The target is the self-incompatibility protein S1-like from Cornus florida.

Target sequence: MNELLLVESIVIARVQVLMINDIPDLTPVTFHCQSQGRDLGVRNVPTNGPVEWYMDIYNTKNEAAYCDLRYRDLHGSLDIYETKRDYRTGRCRNNQCLWSVRKDGLYLYNKKADIYEFQFGWEVNQ

Starting nanobody sequence: DVQLQESGGGLVQAGGSLRLSCAASGSVSSFYSMGWWRQAPGKEREFVARISRSGSTLLADSVKGRFTISIDSAENTLALQMNRLKPEDTAVYYCFARRARIYWGQGTQVTVSS

Predicted complex (target, then binder):
Amino acid sequence: MNELLLVESIVIARVQVLMINDIPDLTPVTFHCQSQGRDLGVRNVPTNGPVEWYMDIYNTKNEAAYCDLRYRDLHGSLDIYETKRDYRTGRCRNNQCLWSVRKDGLYLYNKKADIYEFQFGWEVNQ
Amino acid sequence: DVQLQESGGGLVQAGGSLRLSCAASGSVSSFYSMGWWRQAPGKEREFVARISRSGSTLLADSVKGRFTISIDSAENTLALQMNRLKPEDTAVYYCFARRARIYWGQGTQVTVSS
């Protein structure tokens, strides 16, 4: 090997991340997300409202999106998307990561089983 | 996939009534919930009302006592009965349906003149 190899990043998928406030309450959920290093801003999302964006997934990178959520005296902080966990294992099938924000926590849609599955419980605000 | 079509919008005098309908291409019983949002010119969409599969309803404070949401399973439609309309109710009204995703209609204009 006598040549310097350049590793080029190419987009191998475009993934939809969608989070819906499914809490049956007029109190909004506050979303503050960062995706692939970009701050998406603070959103106060009423019941049944969505938060949505797209991520370009590269062959050479482990992409991530992180969200801080608040609802009344509850909060949650989690990686809402990560390439190794969600893309490479097929957890977010058909390039869609669909989340349901509920009173007892956050659920991720399992397309194969056609059901939302519990992933993360709220913590009391401290 | 799921298509939603609103109807029943129009021009009405303050104090009047309108009934909006939303036809769904899929069975209304297959959704977690259905409902209505609205958007006034230059403003963000705002929640109006929602009805769950079990019949439980939630209405925005600004419309409680004036608006009623219902599902007619036999006609496969969602309805919003709007009474005692005010000029501030002027908006485009969007039907939504919630399954794994959320689906939106194209909207119907409601204009309330004083």

Every structure and outcome here is predicted, and none is measured.

How do the binder edits R99→Y and I102→K compare in affinity with the parent sequence, the best design so far? They are predicted to fall far short. In the parent's CDR3, R99 grazes target Y116 and I102 rests on target I20. The variant has no reliable pose. A charge beside hydrophobic I20 may be costly, but this step cannot separate the edits.

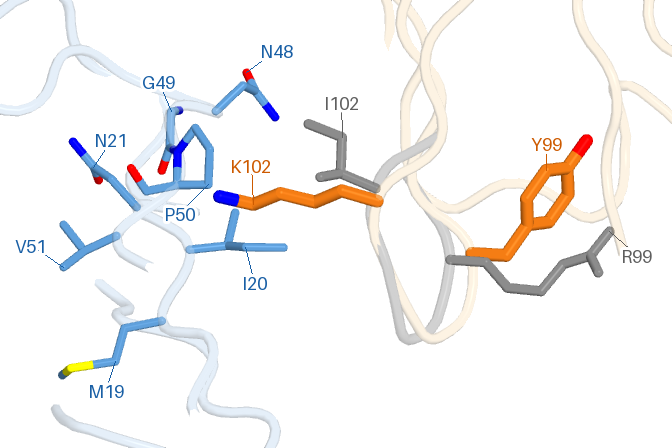
R99→Y and I102→K laid onto the parent's pose near target I20 and N48, with old side chains gray, new ones orange and target residues blue. Throughout, dashed lines are the polar contacts of just the one model drawn; a bond that most other predictions lack is treated as absent in the text.

Does binding get worse or better with S52→Y? Much worse, the prediction says. Binder S52, in CDR2, has no lasting target contact, and the variant cannot be placed with confidence. Tyrosine may not fit these particular surroundings.

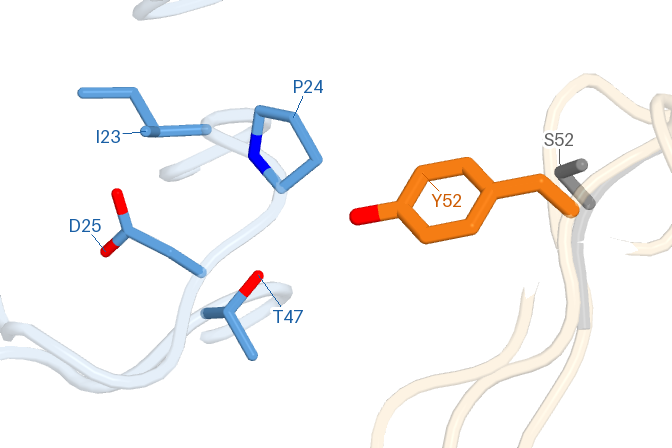
S52→Y near target P24, D25 and T47.

Is the variant with R50→D and A100→M a poorer binder? Yes, it is modelled as far poorer. Binder R50, in CDR2, brushes target P24 and N48, while A100, in CDR3, lies against target Y109 and makes a backbone hydrogen bond to target Y116. No dependable pose remains, and either the charge reversal or the added bulk could be responsible.

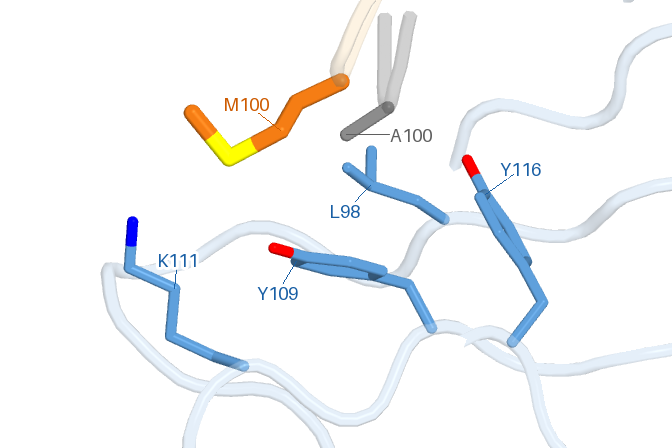
A100→M near target L98, Y109 and Y116.

Would L59→M with R98→P be preferred for engaging the target? No, the parent sequence is expected to bind far better. Binder L59, in CDR2, only skims target L26. Binder R98, however, presses on target I20 and Y116, forming a salt bridge to D22 and a hydrogen bond to Y116. Proline cannot make those side-chain bonds and restricts the backbone, which may explain the uncertain pose.

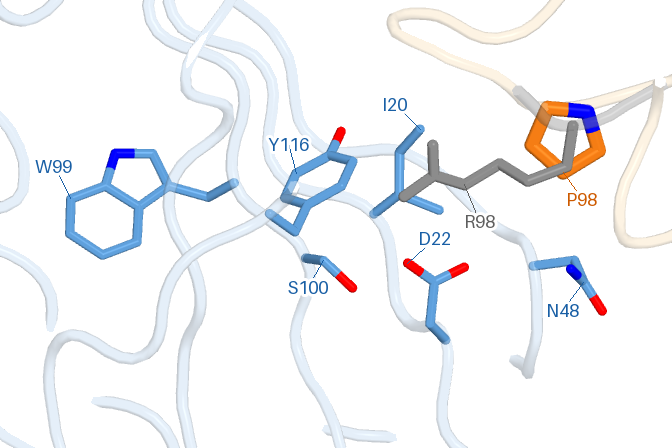
R98→P laid onto the parent's pose near target I20, D22 and Y116.

Does L58→F compromise recognition of the target? Yes, predicted recognition suffers badly. Binder L58, in CDR2, nestles against target P24, D25, L26 and T47. Phenylalanine is also hydrophobic but yields no convincing pose, suggesting that shape matters here.

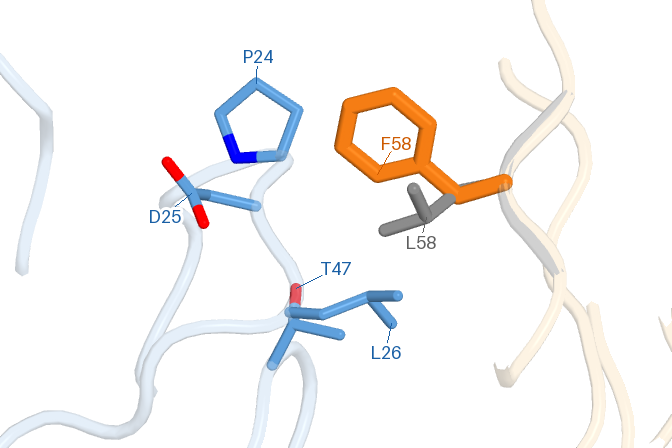
L58→F laid onto the parent's pose near target P24, D25, L26 and T47.

How does L59→F compare with the parent sequence? Its computed affinity is a close match, and the parent stays. Both side chains make only glancing contact with target L26, so the ring probably has little to gain or disturb.

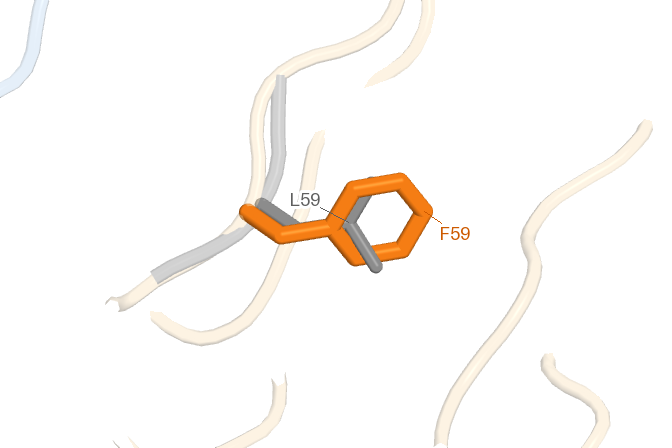
L59→F, with no target residue close enough to draw.

Is binding worse or better with L59→M alone? Most likely neither, by prediction, and the edit is not kept. Methionine skims target L26 as leucine does. This points to R98→P as the damaging edit in the earlier pair.

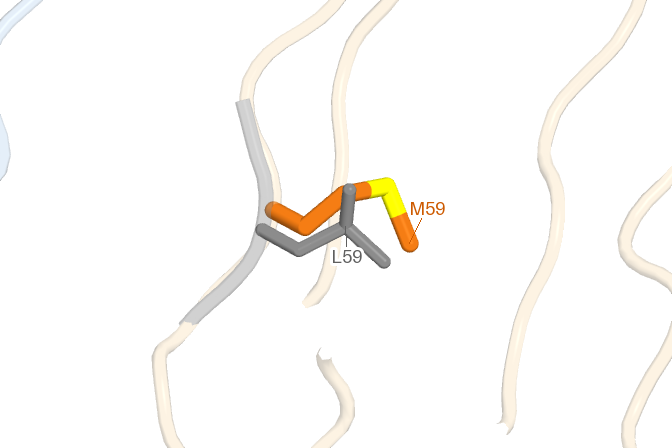
L59→M, with no target residue near enough to show.

Does I102→V make a poorer binder? Yes, a much poorer one in the model. Valine still sits on target I20 but is a carbon shorter. A looser hydrophobic fit is plausible, though the contacts do not explain so large a loss.

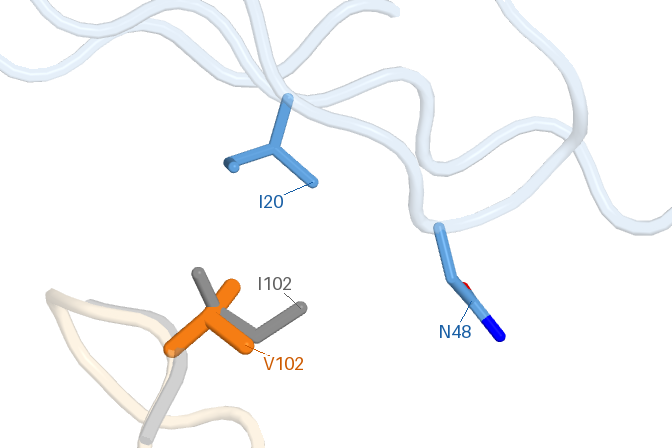
I102→V near target I20 and N48.

Would R50→Y with A100→V be preferred over the parent sequence? No, the parent is predicted to bind much better. Tyrosine settles more fully against target P24 and N48, and valine keeps alanine's contact with target Y109 and its backbone bond to Y116. The loss is unexplained, and shows that more contact need not mean a better design.

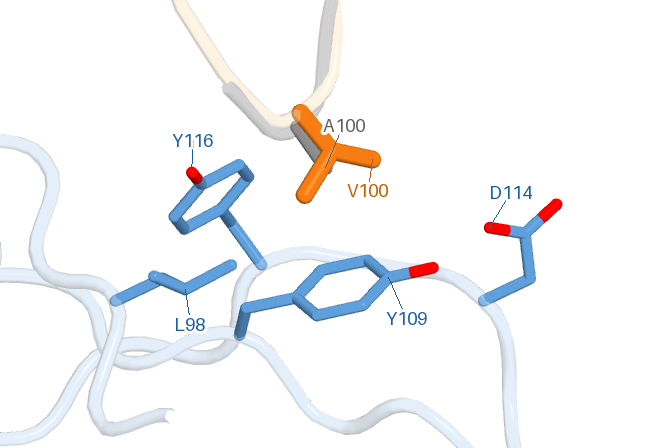
A100→V near target L98, Y109 and Y116.

Does R99→I compromise recognition? Yes, modelled recognition drops sharply. Both residues merely graze target Y116, so the contacts offer no explanation. Arginine may instead support the shape of CDR3.

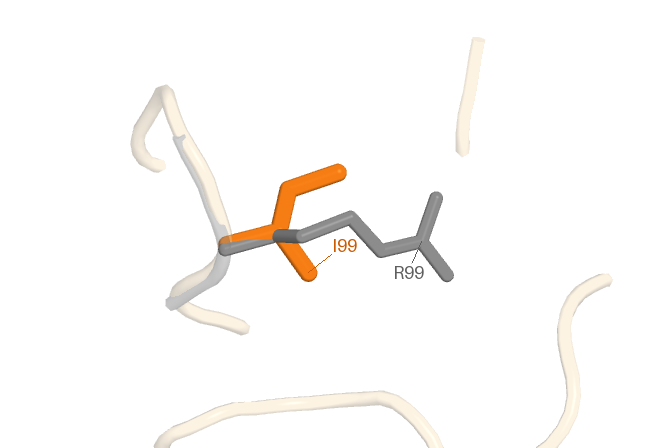
R99→I, with no target residue close enough to appear.

How does Y32→R compare in affinity? It is expected to match the parent sequence closely, and is not adopted. Either side chain at this CDR1 position leans on target Y116. Arginine also comes near the like charge of target R102, with no evident net cost.

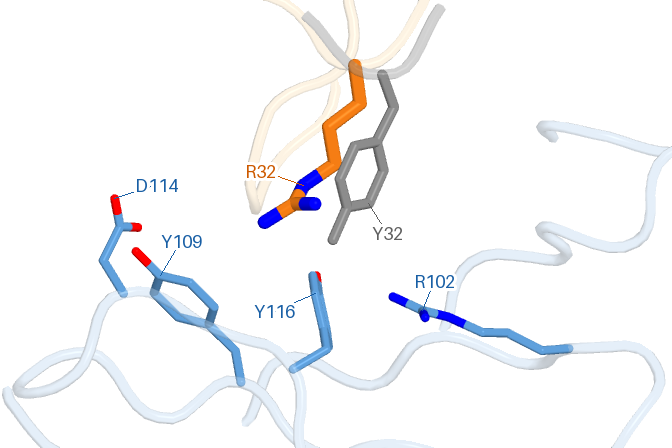
Y32→R near target R102, D114 and Y116.

Does binding get worse or better with R50→A and R101→G? Better, as predicted here, and both edits enter the parent sequence. Binder position 50 keeps its light touch on target N48 and gives up P24. In CDR3, position 101 goes from brushing target I20, Q96 and L98 to brushing L18, I20 and L98. Shedding long, charged side chains that make no salt bridge to the target may ease the fit, but neither edit can be credited alone.

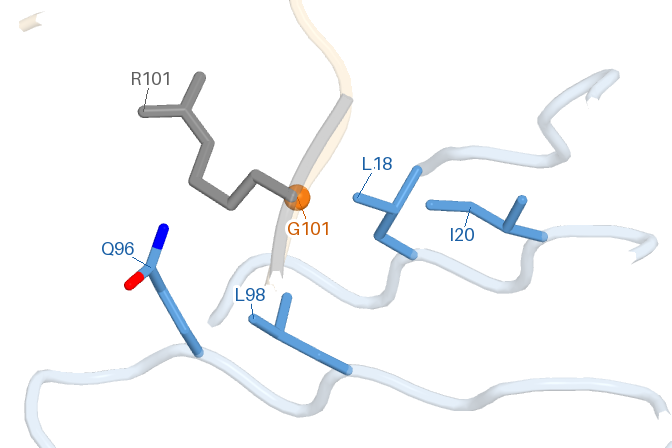
R101→G near target L18, I20, Q96 and L98.

Is the variant with L58→I and R98→L a poorer binder than this new parent? Yes, it is computed to be far poorer, and its pose is unreliable. Isoleucine changes the shape presented to target P24, D25, L26 and T47, while leucine cannot reproduce arginine's bonds to target D22 and Y116. Either could account for the loss.

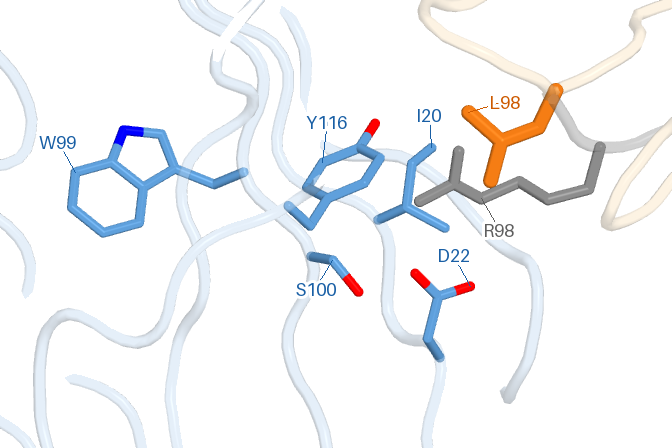
R98→L near target I20, D22 and Y116.

Would G101→W with I102→W be preferred for engaging the target? No, predicted binding strongly favors the parent sequence. There, G101 lies lightly by target L18, I20 and L98, and I102 rests on I20. The variant finds no settled pose, perhaps because adjacent tryptophans crowd these strands.

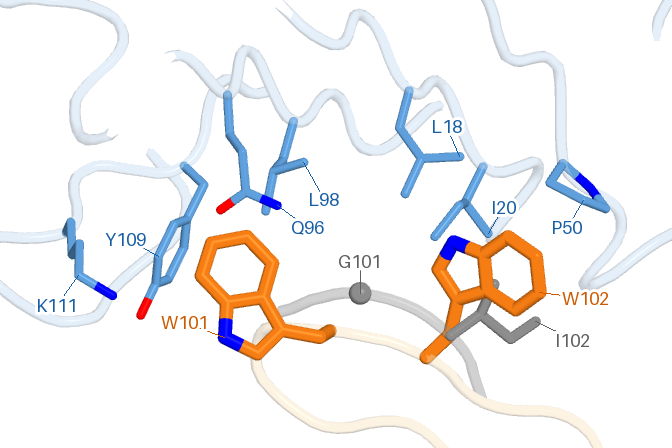
G101→W and I102→W laid onto the parent's pose near target L18, I20 and L98.

Does F96→S compromise recognition? No, predicted recognition improves, and the edit is carried forward. Binder F96, in CDR3, lies against target N48, whereas serine has no steady target contact. Meanwhile, binder framework residues W37 and F47 gain contact with target N48 and P46, respectively. Removing the ring may let the framework sit closer.

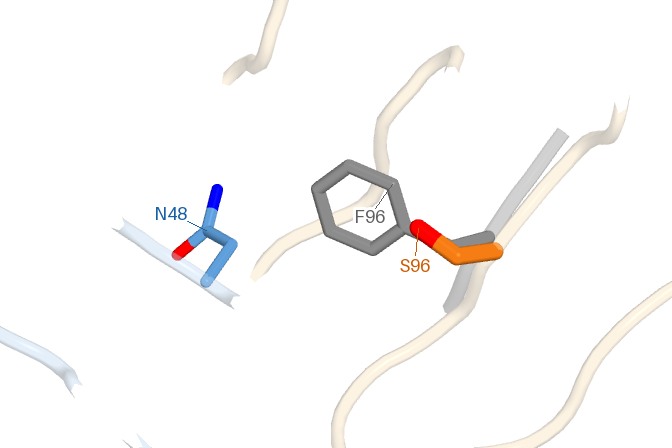
F96→S near target N48.

How does S33→V with S52→Y compare with the parent sequence? It outperforms the parent in computed affinity, and both edits are kept. In CDR1, valine turns a faint contact with target N48 into firm packing. Tyrosine, unlike serine, rests on target P24 and hydrogen-bonds to N48, although binder F47 loses target P46. Since S52→Y alone does badly in the starting design, its effect seems to depend on V33, the earlier retained edits, or both.

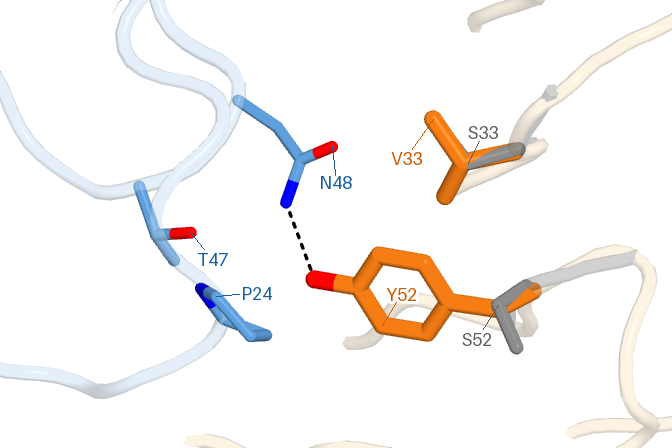
S33→V and S52→Y near target P24, T47 and N48.

The best design carries S33→V, R50→A, S52→Y, F96→S and R101→G. It is predicted to bind far better than the start, with a confidently modelled interface.

Final sequence: DVQLQESGGGLVQAGGSLRLSCAASGSVSSFYVMGWWRQAPGKEREFVAAIYRSGSTLLADSVKGRFTISIDSAENTLALQMNRLKPEDTAVYYCSARRAGIYWGQGTQVTVSS

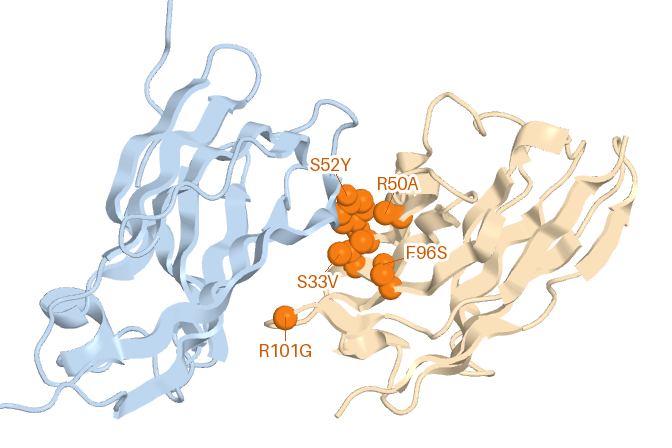
The final complex, with the target pale blue, the binder pale orange and side chains that differ from the start as orange spheres.

The predictions favor a binder that holds two parts of this target. At target I20, D22, Y109 and Y116, they favor arginine at binder position 98 for its salt bridge and hydrogen bond, isoleucine at 102 for packing, and alanine at 100, which is only ever changed alongside another edit. Tyrosine or arginine serves at 32. Along target P24 to L26 and P46 to P50, they favor leucine at binder position 58, the framework aromatics W37, F47 and W104, and V33 with Y52, in a design with small residues at 50, 96 and 101.

Binder position 59 tolerates the other hydrophobic residues tried. The predictions argue against replacing R98 or R99, shortening I102, putting phenylalanine at 58, filling both 101 and 102 with tryptophan, or adding Y52 to the starting design on its own.